An arginine on one of the target's helices lay at the heart of this site, reached by loops from both chains of the binder. The target was a TusA-like sulfurtransferase from Gammaproteobacteria, and the binder was an antibody Fv, numbered here sequentially along each chain.

Target sequence: MIETLTCDAELDARGLNCPLPLLKAKMELNRLASGAVLKVIATDAGSQRDFSTFARLSGHTLLHETAESGTYTYWLRKA

Starting design: VH: EVQLVESGGGLVQPGGSLRLSCAASEFSISLSSMSWVRQAPGKGLEWVSVIYIFGSTEYADSVKGRFTISRDNSKNTLYLQMNSLRAEDTGVYYCARADSGRFDYWGQGTLVTVSS VL: DIQMTQSPSSLSASVGDRVTITCQASQDVRKFLNWYQQKPGKAPKLLIFDASNLQTGVPSRFSASGSGTDFTFTISSLQPEDIATYYCHQDWEAPWTFGQGTRLEIK

Co-folded model of the target and the binder:
Amino acid sequence: MIETLTCDAELDARGLNCPLPLLKAKMELNRLASGAVLKVIATDAGSQRDFSTFARLSGHTLLHETAESGTYTYWLRKA
Amino acid sequence: EVQLVESGGGLVQPGGSLRLSCAASEFSISLSSMSWVRQAPGKGLEWVSVIYIFGSTEYADSVKGRFTISRDNSKNTLYLQMNSLRAEDTGVYYCARADSGRFDYWGQGTLVTVSS
Amino acid sequence: DIQMTQSPSSLSASVGDRVTITCQASQDVRKFLNWYQQKPGKAPKLLIFDASNLQTGVPSRFSASGSGTDFTFTISSLQPEDIATYYCHQDWEAPWTFGQGTRLEIK
């Protein structure tokens, strides 16, 4: 549980419309080593579906997500 | 303005194959998810397939193993390879941009008729 | 798979009437529910996305609400050009699915 709140890199995608938060997150994950955790912050609600689908199909792990007041945060572990 | 133009529909016998194309303009298909949606004559809409921005694909159960969605980013063109066609595959096939899952732009459709 | 059930299947109303169409999902789709209008011989047109957001260029007489499994689409004052078939569509999880459609006619 505590490990899902730590990260090795952070991507600020607030203000970006889908699919840009996902596209940028994919680019950042490509730069990371296996096991590293990327934190992504977004404001487009559609990012919820985008990151859920991406994790399921890519093999990366969505460790945790939060949604509060129009801000959506994701912790993804690189496969 | 965004435009999607389907082509490649026609009459084909059961068991045959057909390849549909969808030429996109005014946006890059490499930056969007793209989908095929079909409609049998007099019937409702049926989602067929999606290719996601990250390259993964998903299919309706009715077409899995027979249809393949793909794209050529350099030609800005989406494809649907349809093999082992059946009479129930008859319908109008629409290409749609599927940003955030919703279909905000649609082509005009191309008719596929599978008949003896 | 998530099944979408629309009600009613068809409906006839007078110009100026308030028209309501419902859509029920077999599983929670959060707010990932869209509404389309399709006129005969034409491609569908997106009217409402993410349960309640009006697509650009769509008249304000169209509205929708809901979340989870129960969704409602409303035309506040029916116009002659609203003759069409209306579809709900969930895009939360593939296979993405449409309702059966509601055919709307003017009396």

At the start, that arginine, target Arg49, formed a salt bridge with light-chain Asp91, lay against light-chain Phe32 and Trp92, and made a backbone hydrogen bond with heavy-chain Ser100. Nearby, the heavy-chain CDR-H2 loop covered a leucine-rich patch. All structures and binding effects described here were computed, and none was measured. Each step was applied to the running best and compared with it.

Step 1, heavy-chain F54G, was disfavored by the calculation. This CDR-H2 phenylalanine had rested against target Leu22, Lys26, Phe54 and Leu57, whereas glycine only grazed Lys26. Removing the ring probably left this largely hydrophobic patch uncovered.

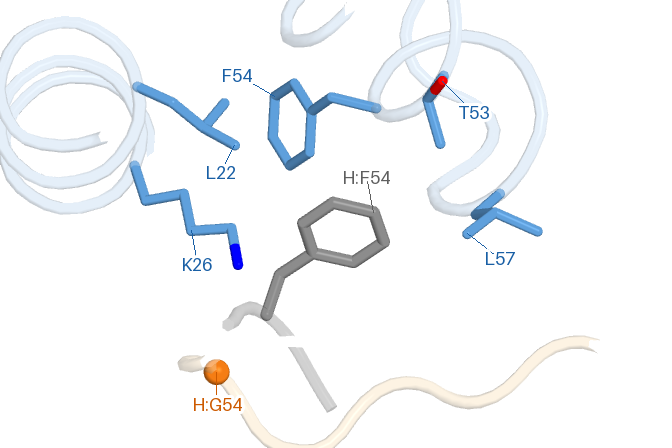
Heavy-chain F54G beside target Leu22, Lys26, Phe54 and Leu57, with the old side chain in gray, the new one in orange and target residues in blue. Dashes in these pictures mark polar contacts in a single prediction; the description keeps to bonds found in a majority of the models.

Step 2 combined heavy-chain Y52F/E58D, both in CDR-H2, and ranked lower. Phe52 kept the tyrosine's contacts with target Thr53 and Leu57, but Asp58 lacked the glutamate's salt bridge to target Arg56. Heavy-chain Phe54 also shifted away from target Lys26 and Phe54 toward Leu23. This step alone could not apportion the blame.

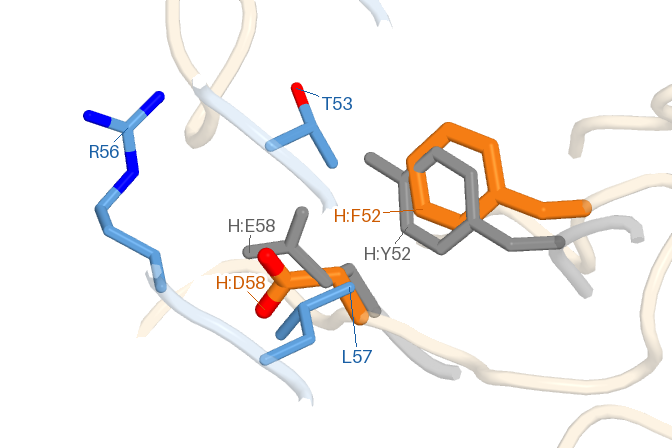
Heavy-chain Y52F/E58D with target Thr53, Arg56 and Leu57.

Step 3 tried heavy-chain E58D alone, and the predicted effect was positive. Here the aspartate held the salt bridge to target Arg56 while giving up contact with Leu57. A shorter acid has less flexibility to lose on pairing, which may have helped. The result also suggested that losing the Tyr52 hydroxyl had hurt the previous step. E58D entered the running best.

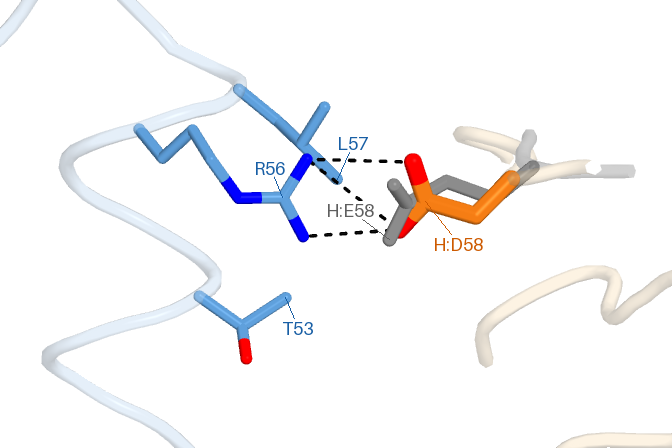
Heavy-chain E58D with target Thr53, Arg56 and Leu57.

In step 4, light-chain R30K ranked worse. The CDR-L1 arginine had made a hydrogen bond to target Gln48 and a salt bridge to Glu65; lysine lost both and merely brushed Gln48. Positive charge alone seemed insufficient without the reach and multiple hydrogen-bond donors of the guanidinium group.

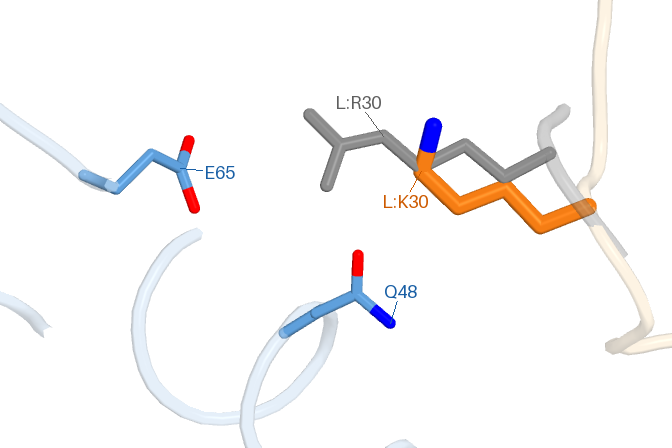
Light-chain R30K with target Gln48 and Glu65.

Step 5, light-chain F32D, was predicted to be very harmful. The CDR-L1 ring had lain across target Gly46, Gln48 and Arg49, and with aspartate the complex could not be modelled reliably. A glycine leaves room for a flat ring to approach a helix, a fit that a small, charged side chain was unlikely to reproduce.

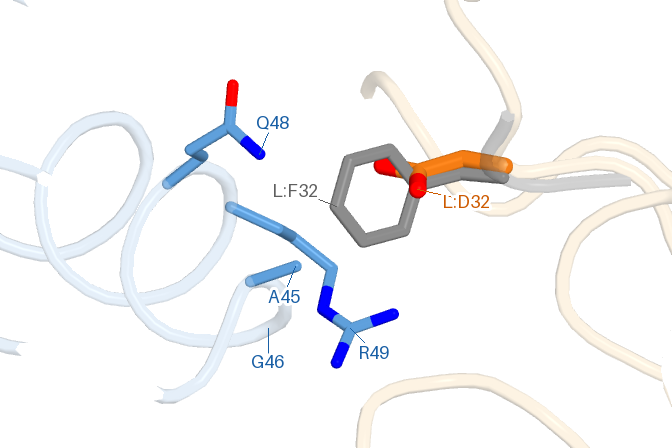
Light-chain F32D laid onto the earlier design's pose, with target Ala45, Gly46, Gln48 and Arg49.

Heavy-chain Y52Q, in step 6, ranked far lower. Tyrosine had covered target Thr53 and Leu57, while the glutamine variant had no dependable placement on the target. Glutamine can form hydrogen bonds, but presumably could not replace the broad, rigid surface of the ring.

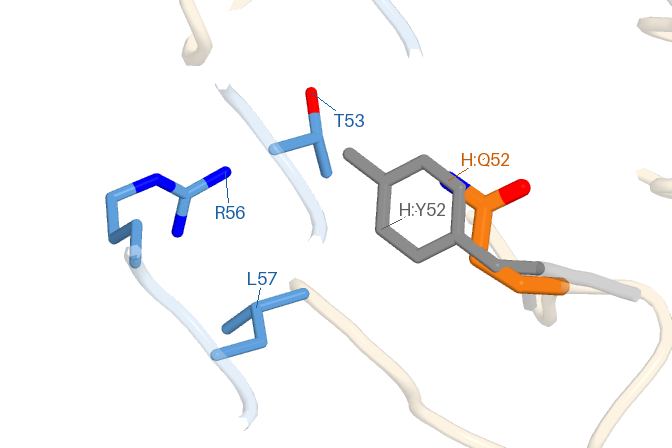
Heavy-chain Y52Q laid onto the earlier design's pose, with target Thr53, Arg56 and Leu57.

For step 7, heavy-chain D58I, the predicted effect was negative. Isoleucine traded the salt bridge with target Arg56 for nonpolar contact with Leu57, apparently a poor exchange. Heavy-chain Arg102 also came close to the similarly charged target Arg49.

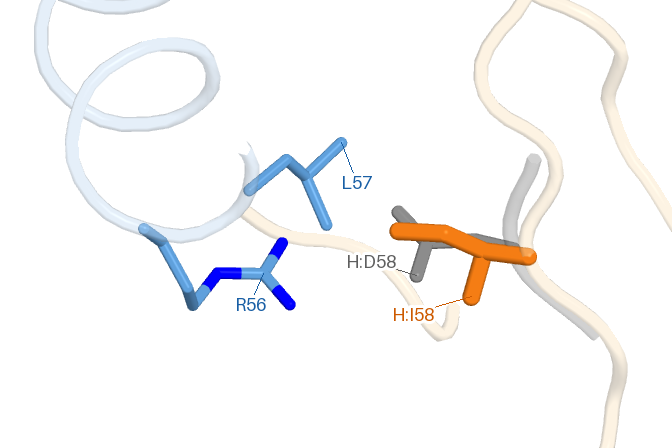
Heavy-chain D58I with target Arg56 and Leu57.

Step 8 introduced light-chain W92I, which the calculation strongly disfavored. In the running best, this CDR-L3 tryptophan lay against target Gln48 and Arg49; with isoleucine, the binding arrangement became uncertain. Hydrophobicity alone seemed inadequate, perhaps because amide and guanidinium groups settle well against an aromatic face.

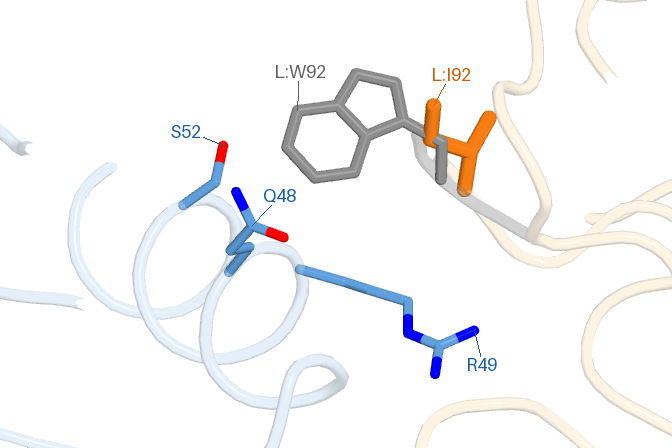
Light-chain W92I with target Gln48, Arg49 and Ser52.

With light-chain R30A in step 9, the design ranked much worse. Alanine had no means of replacing the bonds to target Gln48 and Glu65, and no trustworthy complex emerged. Lysine had at least retained length and charge, which may explain its milder penalty.

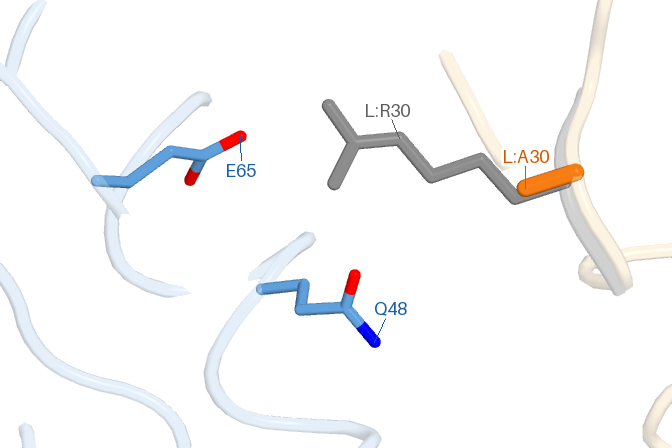
Light-chain R30A laid onto the earlier design's pose, with target Gln48 and Glu65.

Step 10, light-chain W92N, had a large negative predicted effect. Without the indole against target Gln48 and Arg49, the Fv again could not be positioned with confidence. Neither a polar nor an aliphatic replacement had served, pointing to the size and flatness of tryptophan.

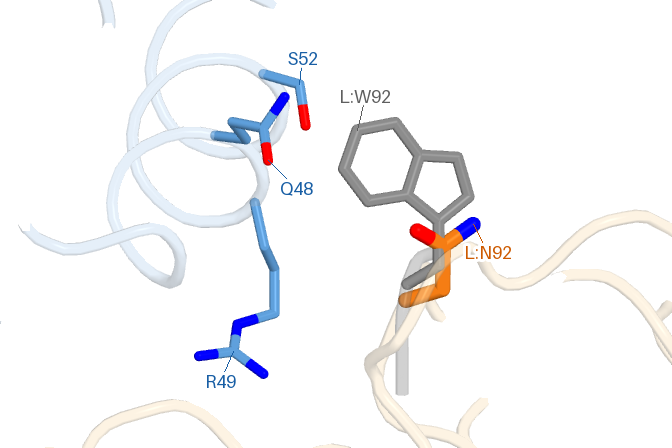
Light-chain W92N with target Gln48, Arg49 and Ser52.

In step 11, heavy-chain F54Y was predicted to be harmless but no improvement. Tyrosine preserved the running best's contacts with target Leu22 and Leu57 and also reached Lys26. Taken with the glycine result, this suggested that the ring mattered and a hydroxyl was optional. Phenylalanine stayed.

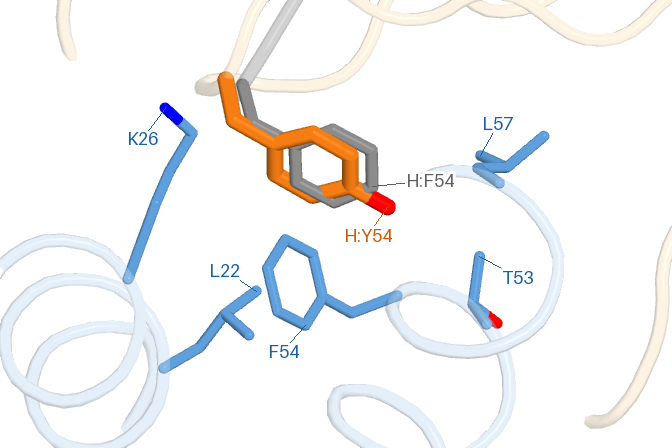
Heavy-chain F54Y with target Leu22, Lys26, Thr53, Phe54 and Leu57.

Step 12, heavy-chain S56E in CDR-H2, was favored by the calculation. Like serine, glutamate touched target Leu57, and heavy-chain Ile53 regained a contact with target Leu23 that it had lost in step 3. No new salt bridge appeared, so the contacts did not clearly explain the gain. S56E joined E58D in the running best.

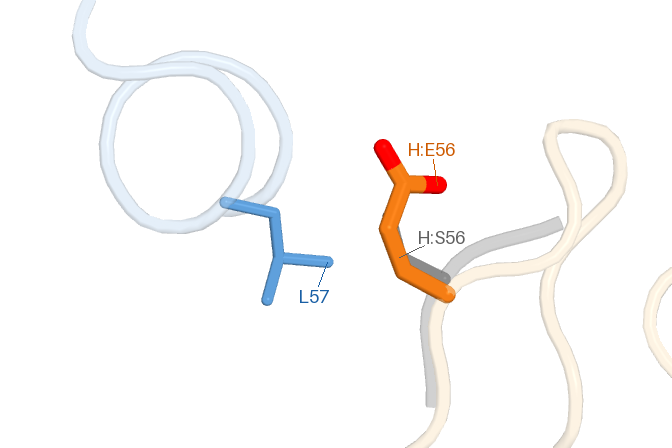
Heavy-chain S56E with target Leu57.

Step 13 was the reversion heavy-chain D58E, and it ranked lower. Glutamate still paired with target Arg56 and added contact with Leu57. The extra contact brought no net benefit, and the shorter acid was again preferred, possibly for its geometry.

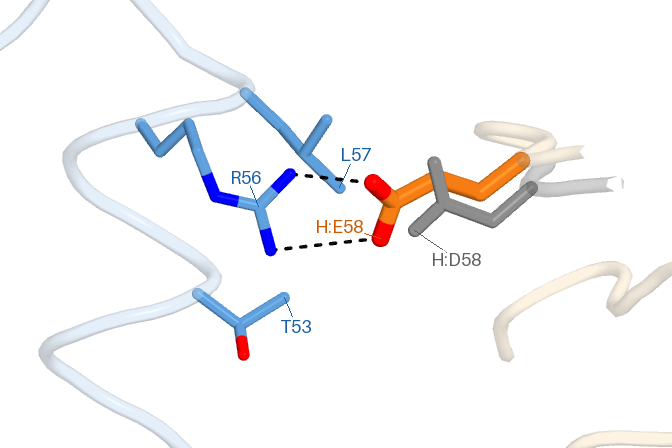
Heavy-chain D58E with target Thr53, Arg56 and Leu57.

Step 14 paired heavy-chain S33Y with light-chain K31I and was predicted to be helpful. Neither original residue, in CDR-H1 and CDR-L1 respectively, had touched the target consistently. Tyr33 now reached target Asp50 with a hydrogen bond, Ile31 skimmed target Ala45, and light-chain Phe32 extended its contact to Ala45 too. Either the new bond or the added nonpolar contact could have contributed, since neither mutation was tried alone. Both were carried forward.

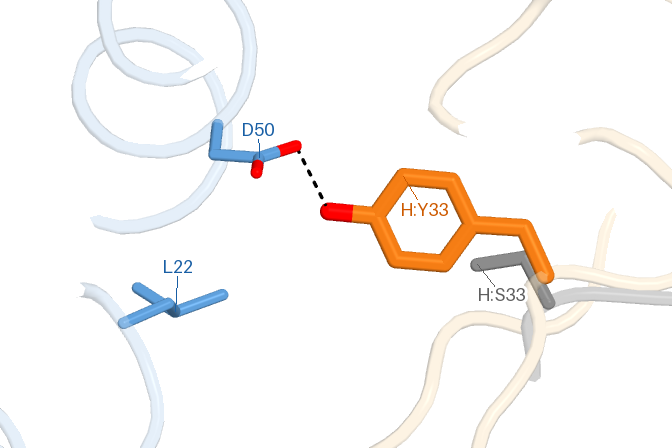
Heavy-chain S33Y and light-chain K31I, with target Leu22 and Asp50.

Step 15, light-chain F32E/W92Y, ranked far worse. The original rings had together covered target Ala45, Gly46, Gln48 and Arg49, and the variant yielded no reliable model of the complex. The glutamate echoed the earlier F32D result, but the pairing left open whether tyrosine could stand in for Trp92.

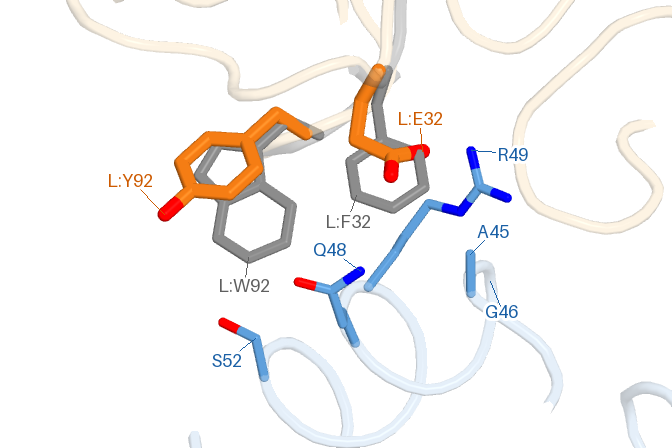
Light-chain F32E/W92Y laid onto the earlier design's pose, with target Ala45, Gly46, Gln48, Arg49 and Ser52.

In step 16, heavy-chain R102Y was predicted to be highly harmful. This CDR-H3 arginine had sat near target Arg49, so removing its charge might have been expected to relieve repulsion. Yet tyrosine made only glancing contact with Arg49, and light-chain Phe32 lost its contact with target Gly46. Arg102 may have supported the neighboring loops, though the contacts hardly accounted for so large a drop.

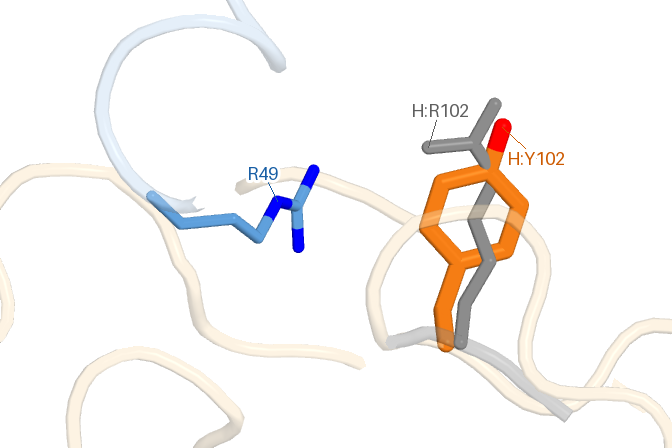
Heavy-chain R102Y with target Arg49.

The best design overall came from step 14 and carried heavy-chain S33Y/S56E/E58D and light-chain K31I. It ranked far higher than the start, and its interface was predicted with confidence.

Final design: VH: EVQLVESGGGLVQPGGSLRLSCAASEFSISLSYMSWVRQAPGKGLEWVSVIYIFGETDYADSVKGRFTISRDNSKNTLYLQMNSLRAEDTGVYYCARADSGRFDYWGQGTLVTVSS VL: DIQMTQSPSSLSASVGDRVTITCQASQDVRIFLNWYQQKPGKAPKLLIFDASNLQTGVPSRFSASGSGTDFTFTISSLQPEDIATYYCHQDWEAPWTFGQGTRLEIK

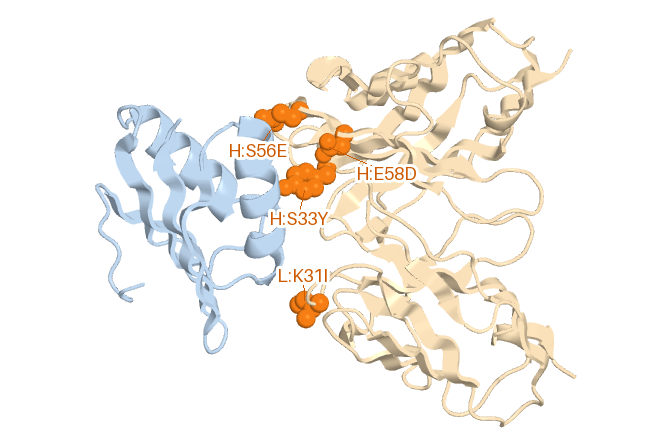
The whole final complex, with the target in pale blue, the binder in pale orange and side chains that differ from the start as orange spheres.

Around target Gln48 and Arg49, the predictions favored the aromatic faces of light-chain Phe32 and Trp92, with light-chain Arg30 linking target Gln48 to Glu65. Light-chain Asp91 and heavy-chain Ser100 also engaged Arg49, although neither was varied. Along the target's leucine-rich patch, they favored tyrosine at heavy-chain 52 and either phenylalanine or tyrosine at 54, flanking the untested Ile53. At the margins, they preferred aspartate at heavy-chain 58 to pair with target Arg56, glutamate over serine at heavy-chain 56, and the combination of heavy-chain Tyr33, bonded to target Asp50, with light-chain Ile31.

The calculations argued against replacing the interface rings with small or nonaromatic side chains, shortening light-chain Arg30, or giving up the salt bridge to target Arg56 for nonpolar contact. They also favored keeping heavy-chain Arg102 over tyrosine, despite its apparently awkward charge beside target Arg49.